Target, nuclear protein SET from the unclassified Parcubacteria group (possibly a single domain of it): MLLVKTYLASSKIHGIGLFAGQNIKKGKKTWGYTAGFDSALNPQKVKRMPQSLRDFIYTYASLSMTSHKYILGNDNVRFTNHSTSPNLEAVKIKGEVEKIARAKRDIKKGEELTIDYRTFDKEDATGDKGYLN

Starting design, a 64-residue minibinder: MPSSRRRRRRNDLFADLSLESLRAIAAADDEEGIEFLIGMLRQIAENTQDPEILRIIQEFLASQ

In silico complex, binder last:
């Protein structure tokens, strides 16, 4: 779940974006997988879902490099846009199965929060997709 | 085909947030997909102060 104040607004990058609702210092953990709140979905189960549900999961979930499950954030984290020059970074830490997100630099209230999808999403790591550029 | 299930960009659902685009999505989806769309729109509406976003969402929801 998100660990900092955020809000949603129109993004200059793409569609709806996630914005800092507070100043965030470099190194602050901003998101971590929370059991019982966030979802971890078996890929074989997702394949058998109705098309609209599959399309939703494929759009808003990430394929974990560690558990090989689709990780769906169940708060505003799902609106985090991709950037090749992000202000957030995905980091593997001891004792957590899923990578966490933390501030790569100081972030001011009102800045859009962005992350490089190639660093945490297995399906984007091989990335020849237009949205990754 | 590794890309067939990943044709959509992240946040592509709301890339062009307009009443026309929301109605097109709703017309193409089943009941479960429409329920997910409504849930996402309510989440956006509860977490934004942008009056144009709120107007579009409220108008769409009133027609459902």
């Amino acid at each position: 779940m998100l660990l900092v104040k955020t809000y949603l607004a129109s993004s200059k990058i793409h569609g709806i974006g996630l914005f800092a609702g507070q100043n965030i210092k470099k190194g602050k953990k901003t998101w971590g997988y929370t059991a019982g709140f966030d979802s971890a979905l078996n890929p074989q189960k997702v394949k058998r879902m109705p098309q609209s549900l599959r399309d939703f999961i494929y759009t808003y979930a990430s394929l974990s490099m560690t558990s090989h499950k689709y990780i769906l954030g169940n708060d505003n984290v799902r609106f985090t846009n991709h950037s090749t020059s992000p202000n957030l970074e995905a980091v593997k830490i001891k004792g957590e199965v899923e990578k966490i997100a933390r501030a790569k630099r100081d972030i001011k209230k009102g800045e859009e929060l962005t992350i490089d999808y190639r660093t945490f999403d297995k399906e984007d790591a091989t990335g020849d997709k237009g949205y990754l550029n | 085909m590794p890309s067939s299930r990943r044709r959509r960009r992240r946040n592509d659902l709301f890339a062009d947030l307009s009443l026309e685009s929301l109605r097109a999505i709703a017309a193409a989806d089943d009941e479960e997909g429409i329920e997910f769309l409504i849930g996402m729109l309510r989440q956006i509406a509860e977490n934004t102060q942008d009056p144009e976003i709120l107007r579009i969402i409220q108008e769409f929801l009133a027609s459902q």

The site on the target combined strand residues from Thr6 to Ser10, a loop around His14 with Ile16 just beyond it, and helical stretches that included Ser52 to Tyr60 and Arg78 to Phe79. It presented hydrophobic, aromatic and charged groups. The starting binder, which served as the first reference, could not be placed on the target with confidence. All structures and outcomes here came from computational predictions assessed at the interface, and none was measured.

## Variant 1: positions 6, 15 and 40

The binder received glutamate in place of Arg6, asparagine in place of Ala15 and leucine in place of Met40, and was expected to bind more weakly than the reference. The first two substitutions reversed a charge and added polarity in loop positions, while the third put a branched side chain in the second helix. Neither design had a reliable placement, so contacts could not explain the loss.

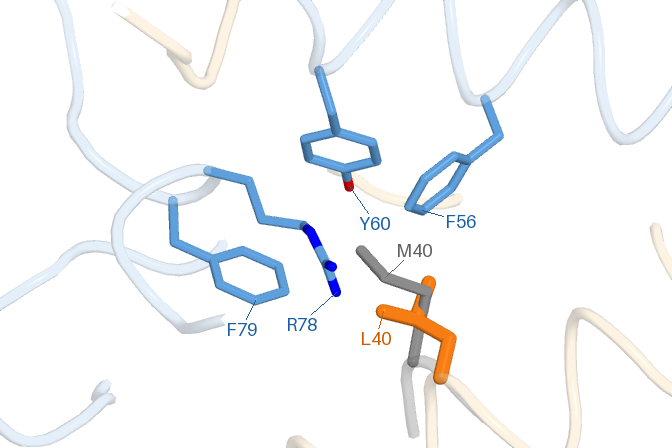
Leucine in place of Met40, with the old side chain in gray, the new one in orange and the target's Phe56, Tyr60, Arg78 and Phe79 in blue. Throughout, dashed lines are the polar contacts of just the one model drawn; the text follows the consensus of the predictions, so the two can differ.

## Variant 2: positions 12 and 44

With alanine in place of Asp12 and valine in place of Ile44, the design was expected to bind about as well as the reference. A loop lost a negative charge and the second helix lost a little hydrophobic bulk. The pose remained uncertain, and the two effects could have been small or could have cancelled.

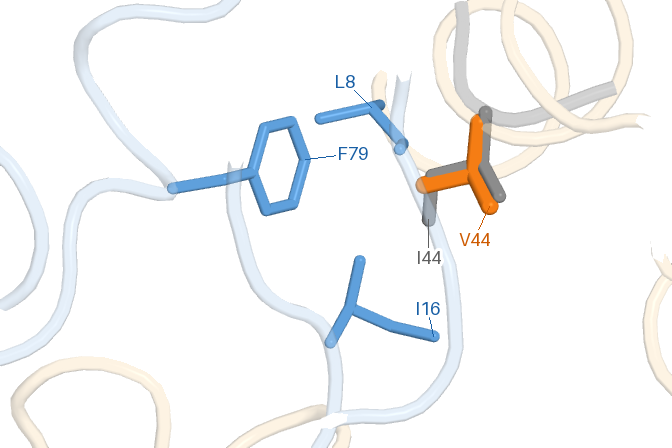
Valine in place of Ile44, shown with the target's Leu8, Ile16 and Phe79.

## Variant 3: positions 8 and 9

Asparagine in place of Arg8 and methionine in place of Arg9 gave what was expected to be a weaker binder. Both removed positive charge from the binder's arginine-rich loop. That charge may have mattered, but there were no dependable contacts to support the idea.

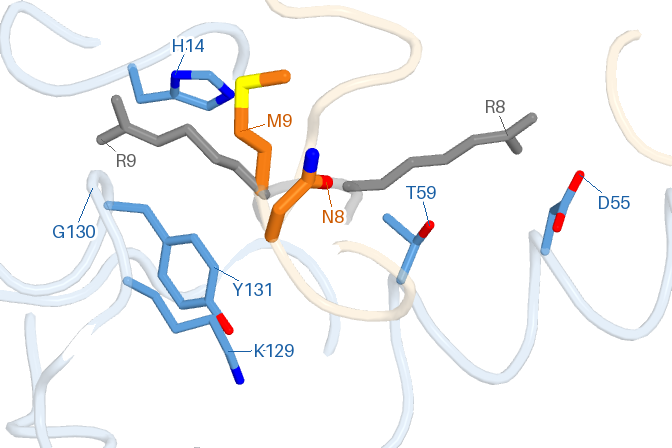
Asparagine in place of Arg8 and methionine in place of Arg9, shown with target residues including His14, Asp55, Thr59 and Tyr131.

## Variant 4: positions 11, 12 and 29

This variant had alanine in place of Asn11, asparagine in place of Asp12 and proline in place of Asp29, and its expected binding was weaker. These loop substitutions removed a hydrogen-bonding amide at position 11, took away two negative charges and constrained the backbone at position 29. With the placement unresolved, the cause stayed unknown.

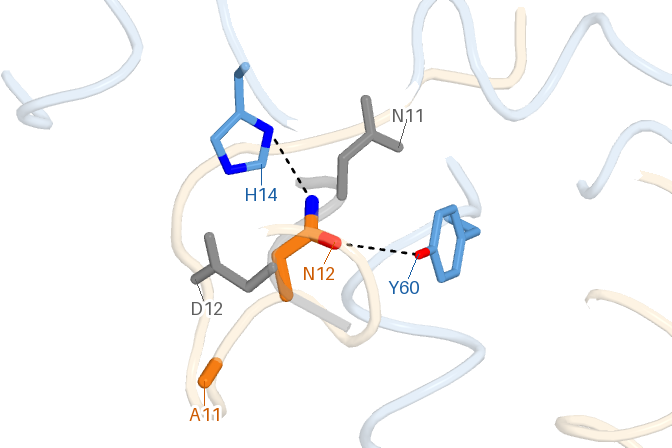
Alanine in place of Asn11 and asparagine in place of Asp12, with the old binder overlaid on the new pose beside the target's His14 and Tyr60.

## Variant 5: positions 15, 30 and 48

Leucine in place of Ala15, proline in place of Asp30 and isoleucine in place of Thr48 were together expected to weaken binding. All three made the binder's loops more hydrophobic. Such side chains generally help when they fit a complementary surface, and no trustworthy fit emerged here.

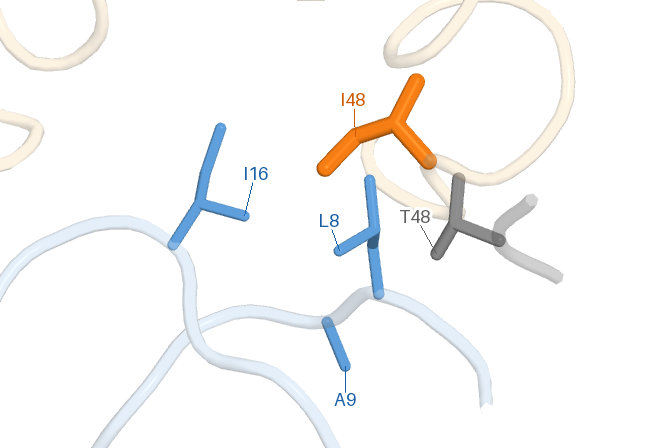
Isoleucine in place of Thr48, shown with the target's Leu8, Ala9 and Ile16.

## Variant 6: positions 12 and 33

Carrying glutamate in place of Asp12 and aspartate in place of Gly33, this design was expected to be a weaker binder. One substitution lengthened an acidic loop residue, and the other introduced charge where the second helix had no side chain. The pose was too doubtful to show why the pair fared worse.

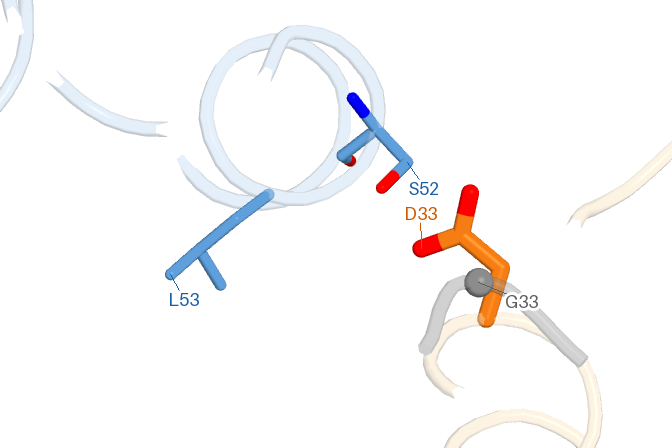
Aspartate in place of Gly33, shown with the target's Ser52 and Leu53.

## Variant 7: position 49

Arginine in place of Gln49, on its own, lowered the expected binding strength. A neutral amide in the loop after the second helix became a longer, positively charged group. The loss belonged to this substitution in the starting sequence, although no reliable contact accounted for it.

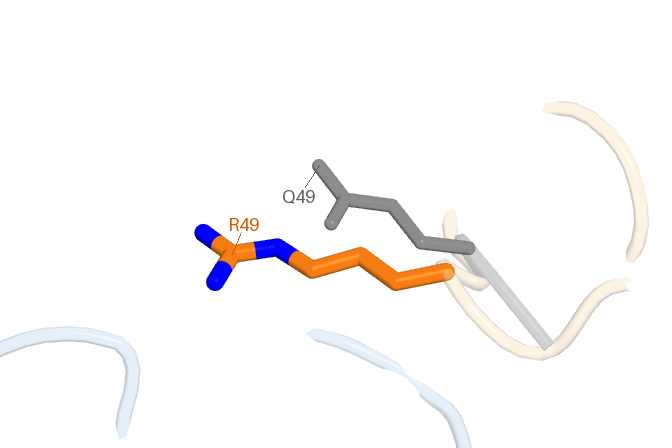
Arginine in place of Gln49, with no target residue near enough to be drawn.

## Variant 8: position 43

With histidine in place of Gln43, the design was expected to be a weaker binder. A flexible amide on the second helix gave way to a stiffer ring with different hydrogen-bonding geometry. Histidine apparently suited this position less well, but the uncertain placement offered no structural reason.

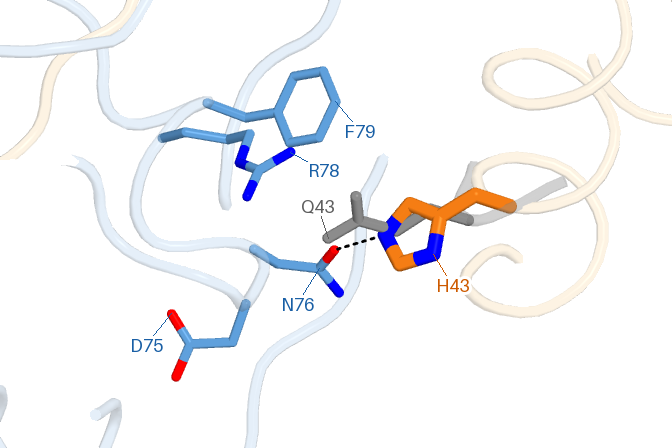
Histidine in place of Gln43, shown with the target's Asp75, Asn76, Arg78 and Phe79.

## Variant 9: positions 10 and 14

Leucine in place of Arg10 came with tyrosine in place of Phe14, and weaker binding was expected. The binder's loop lost a long, charged side chain and gained a hydroxyl on an aromatic ring. Neither could be tied to a credible contact.

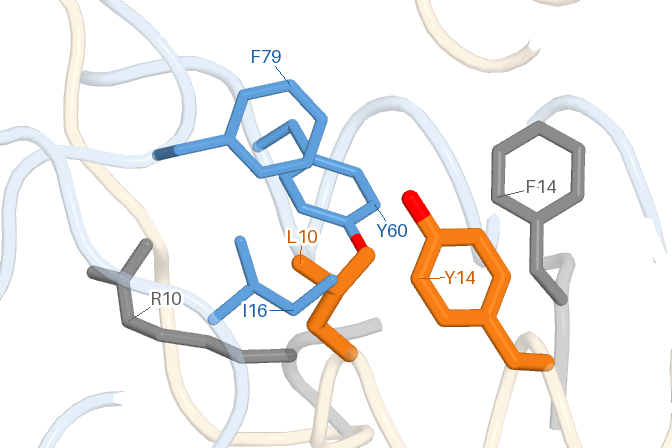
Leucine in place of Arg10 and tyrosine in place of Phe14, with the old binder overlaid on the new pose beside the target's Ile16, Tyr60 and Phe79.

## Variant 10: positions 12 and 43

Methionine in place of Asp12 and asparagine in place of Gln43 produced a design expected to bind less strongly. An acidic loop residue became hydrophobic, and the helix kept its amide on a shorter side chain. Asparagine also tends to favor helices less than glutamine, though the unsettled pose left any explanation speculative.

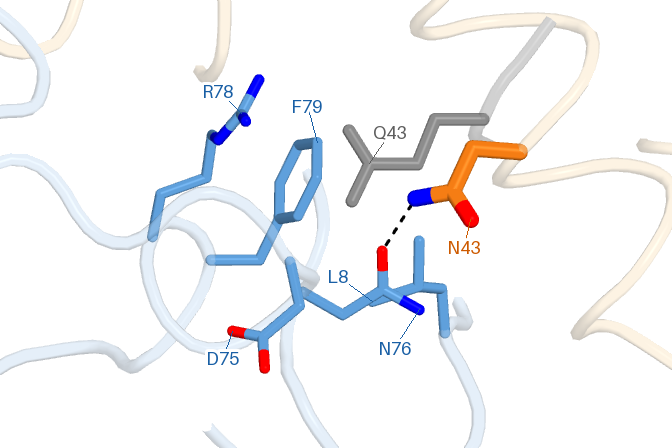
Asparagine in place of Gln43, shown with the target's Leu8, Asp75, Asn76, Arg78 and Phe79.

## Variant 11: positions 11 and 32

After threonine in place of Asn11 and tyrosine in place of Glu32, the expected binding was essentially unchanged. The loop position stayed small and polar, while the second helix traded an acid for an aromatic ring. Since the pose was still indefinite, this said little about what a well-seated binder would tolerate.

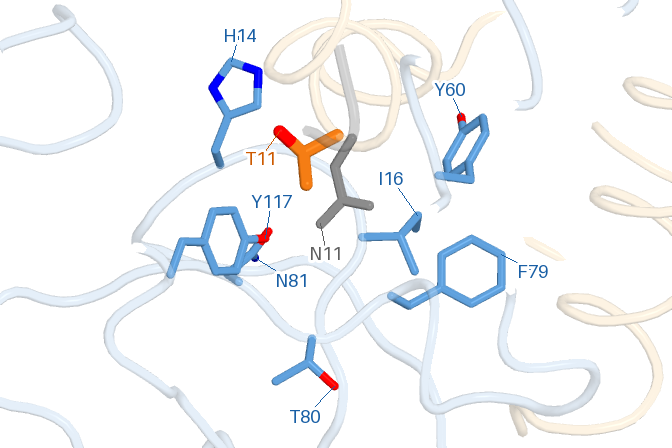
Threonine in place of Asn11, shown with target residues including His14, Ile16, Phe79 and Asn81.

## Variant 12: positions 5, 14 and 47

The combination of tryptophan in place of Arg5, leucine in place of Phe14 and glutamine in place of Asn47 was expected to make a weaker binder. The loop gained an aromatic side chain at one position and lost one at another, and an amide on the second helix grew longer. No firm contacts were available to separate these effects.

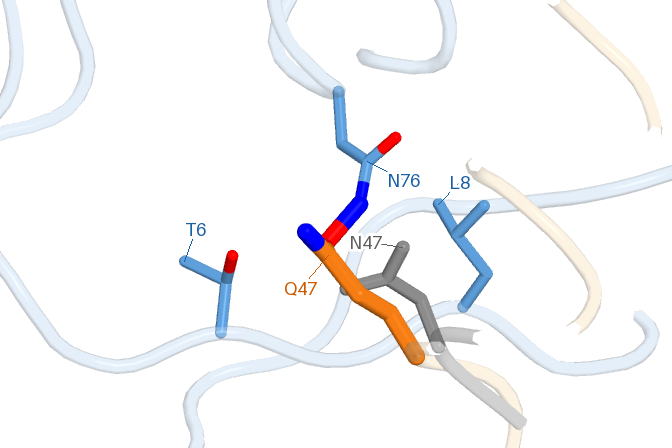
Glutamine in place of Asn47, shown with the target's Thr6, Leu8 and Asn76.

## Variant 13: positions 5, 15 and 32

With lysine in place of Arg5, isoleucine in place of Ala15 and proline in place of Glu32, expected binding fell below that of the reference. Lysine preserved the loop's charge and isoleucine added bulk. Proline, which lacks a backbone amide hydrogen, may have disturbed the second helix, but the ambiguous pose could not confirm this.

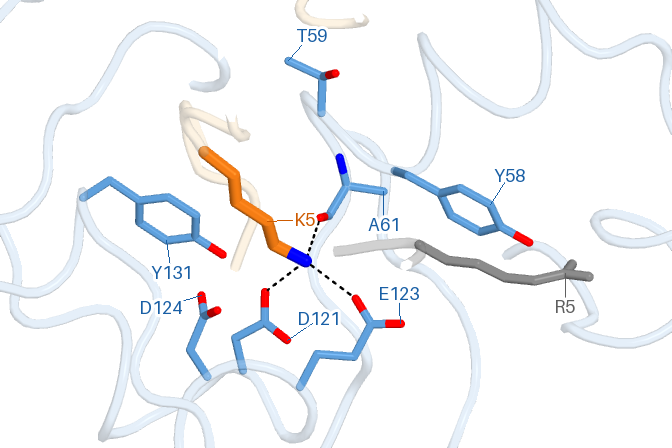
Lysine in place of Arg5, with the old binder overlaid on the new pose beside target residues including Tyr58, Asp121, Glu123 and Asp124.

## Variant 14: positions 5, 43 and 48

This design took serine in place of Arg5, glutamate in place of Gln43 and methionine in place of Thr48, and was expected to be a stronger binder. Where the reference had offered no dependable contacts, a defined interface now appeared. The binder's Glu43 formed a salt bridge with the target's Arg78, and its Met48 rested against the target's Leu8, Ala9 and Ile16. Ser5 had no lasting contact with the target.

Glutamate supplied a negative charge that glutamine, histidine and asparagine had all lacked, which plausibly suited the neighboring arginine. Methionine may have reached the hydrophobic patch more easily than the shorter, branched threonine or isoleucine. None of the three substitutions was tested alone, so the gain belonged to the set. All were carried forward in the new reference.

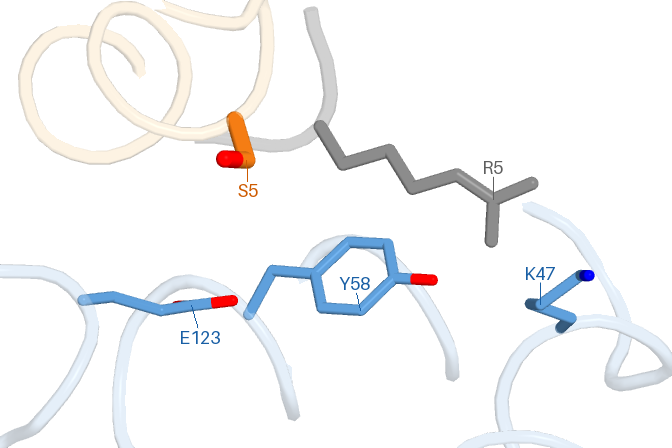
Serine in place of Arg5, shown with the target's Lys47, Tyr58 and Glu123.

## Variant 15: positions 8, 12 and 47

Methionine in place of Arg8, tryptophan in place of Asp12 and serine in place of Asn47 left the design expected to bind about as strongly as the reference. The binder's Arg8 had made no consistent contact, and methionine there only grazed the target's His14. Asp12 had lain against that histidine and hydrogen-bonded to it, whereas tryptophan held no stable contact.

On the second helix, Asn47 had hydrogen-bonded to the backbone of the target's Thr6 and leaned on Tyr7. Serine gave up those contacts, but touched the target's Leu8 and hydrogen-bonded to Asn76. The backbone hydrogen bond between position 47 and Leu8 survived, while the binder's Met40 lost its contact with the target's Phe79. Gains and losses may have roughly balanced, and the reference was retained.

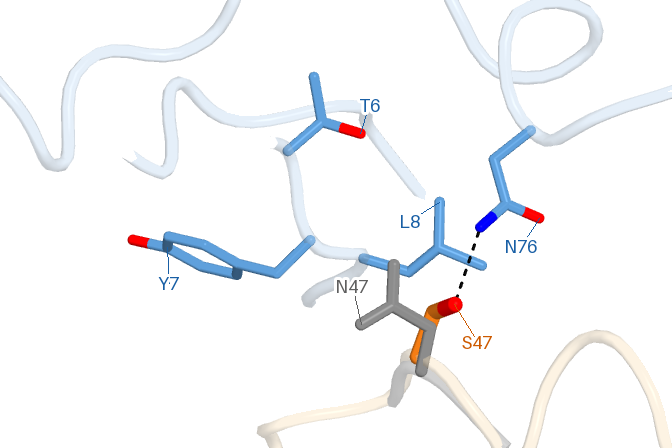
Serine in place of Asn47, shown with the target's Thr6, Tyr7, Leu8 and Asn76.

## Variant 16: positions 36 and 49

With leucine in place of Phe36 and arginine in place of Gln49, the design was expected to be a far stronger binder. On the second helix, Phe36 had sat against the target's Leu53 and Phe56, and leucine kept both contacts while also meeting Ser52. Arg49 did what glutamine had done, lying along the target's Tyr7 and making a backbone hydrogen bond with Leu8. Elsewhere, the binder's Asp30 gained a hydrogen bond to the target's Ser52, and its Ile53 came against the target's Ile16.

The smaller leucine may have let the helix settle more snugly. Arginine's contacts did not explain the gain, and it had been unfavorable alone in the starting sequence, but that different background could not establish its role here. Both substitutions passed into the new reference.

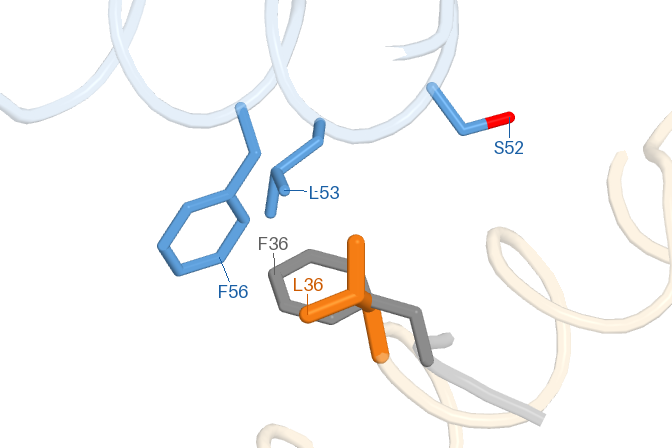
Leucine in place of Phe36, shown with the target's Ser52, Leu53 and Phe56.

## Variant 17: position 44

Valine in place of Ile44, as the only substitution, gave what was expected to be a stronger binder. Both side chains nestled against the target's Leu8, Ile16 and Phe79, but the pose shifted. The binder's Arg9 gained contacts with the target's His14 and Tyr131, and its Arg10 reached Tyr117, while its Ile53 left the target's Ile16.

Valine is one carbon smaller, and it may have preserved the hydrophobic fit while letting the arginine-rich loop engage more fully. It had brought no clear gain in variant 2, where it accompanied another substitution in a poorly placed binder, so its benefit may have depended on the surrounding interface. This variant became the reference.

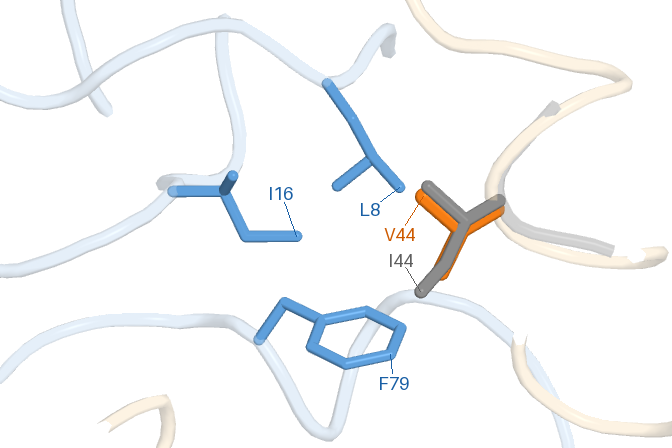
Valine in place of Ile44, shown with the target's Leu8, Ile16 and Phe79.

## What the predictions favored

The best design was variant 17, which carried Ser5, Leu36, Glu43, Val44, Met48 and Arg49. It had a confidently predicted interface and was expected to be a far stronger binder than the starting design.

Final sequence: MPSSSRRRRRNDLFADLSLESLRAIAAADDEEGIELLIGMLREVAENMRDPEILRIIQEFLASQ

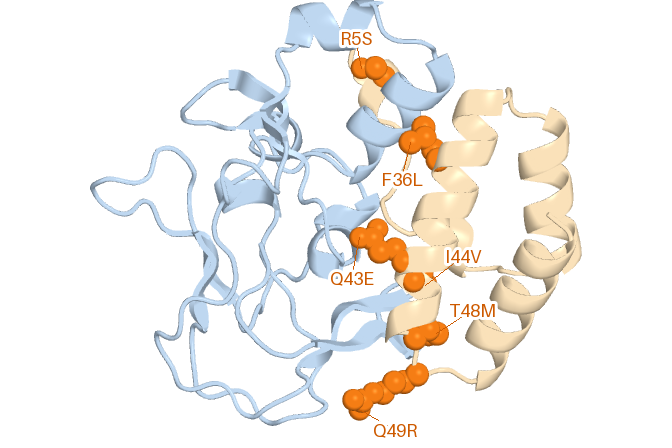
The whole final complex, with the target in pale blue, the binder in pale orange and the side chains that differ from the start as orange spheres.

The predictions favored moderately sized hydrophobic side chains along the binder's second helix and just beyond it. Leu36 met the target's Leu53 and Phe56, Met40 met Tyr60 and Phe79, and Val44 and Met48 shared the patch around Leu8 and Ile16. Around these, the models favored an acid at binder position 43 facing the target's Arg78 and a hydrogen-bonding Asp30 facing Ser52. Binder positions 47 and 49 joined the target's Leu8 through their backbones, an interaction that survived changes of side chain.

The binder's early loop supplied another part of the modelled interface. Its long arginines at positions 6, 9 and 10 lay against target tyrosines, with Arg6 also forming a salt bridge to Glu123. The binder's Asn11 hydrogen-bonded to the target's Asn81 and the backbones of Ile16 and Phe79, its Asp12 bonded to His14, and its Phe14 covered Gly15 and Ile16.

The predictions argued against histidine at position 43 and against the extra bulk of isoleucine at position 44 once the binder was seated. More tentatively, since the evidence came from combined substitutions in uncertain poses, they discouraged replacing those three arginines or introducing proline near the start of the second helix.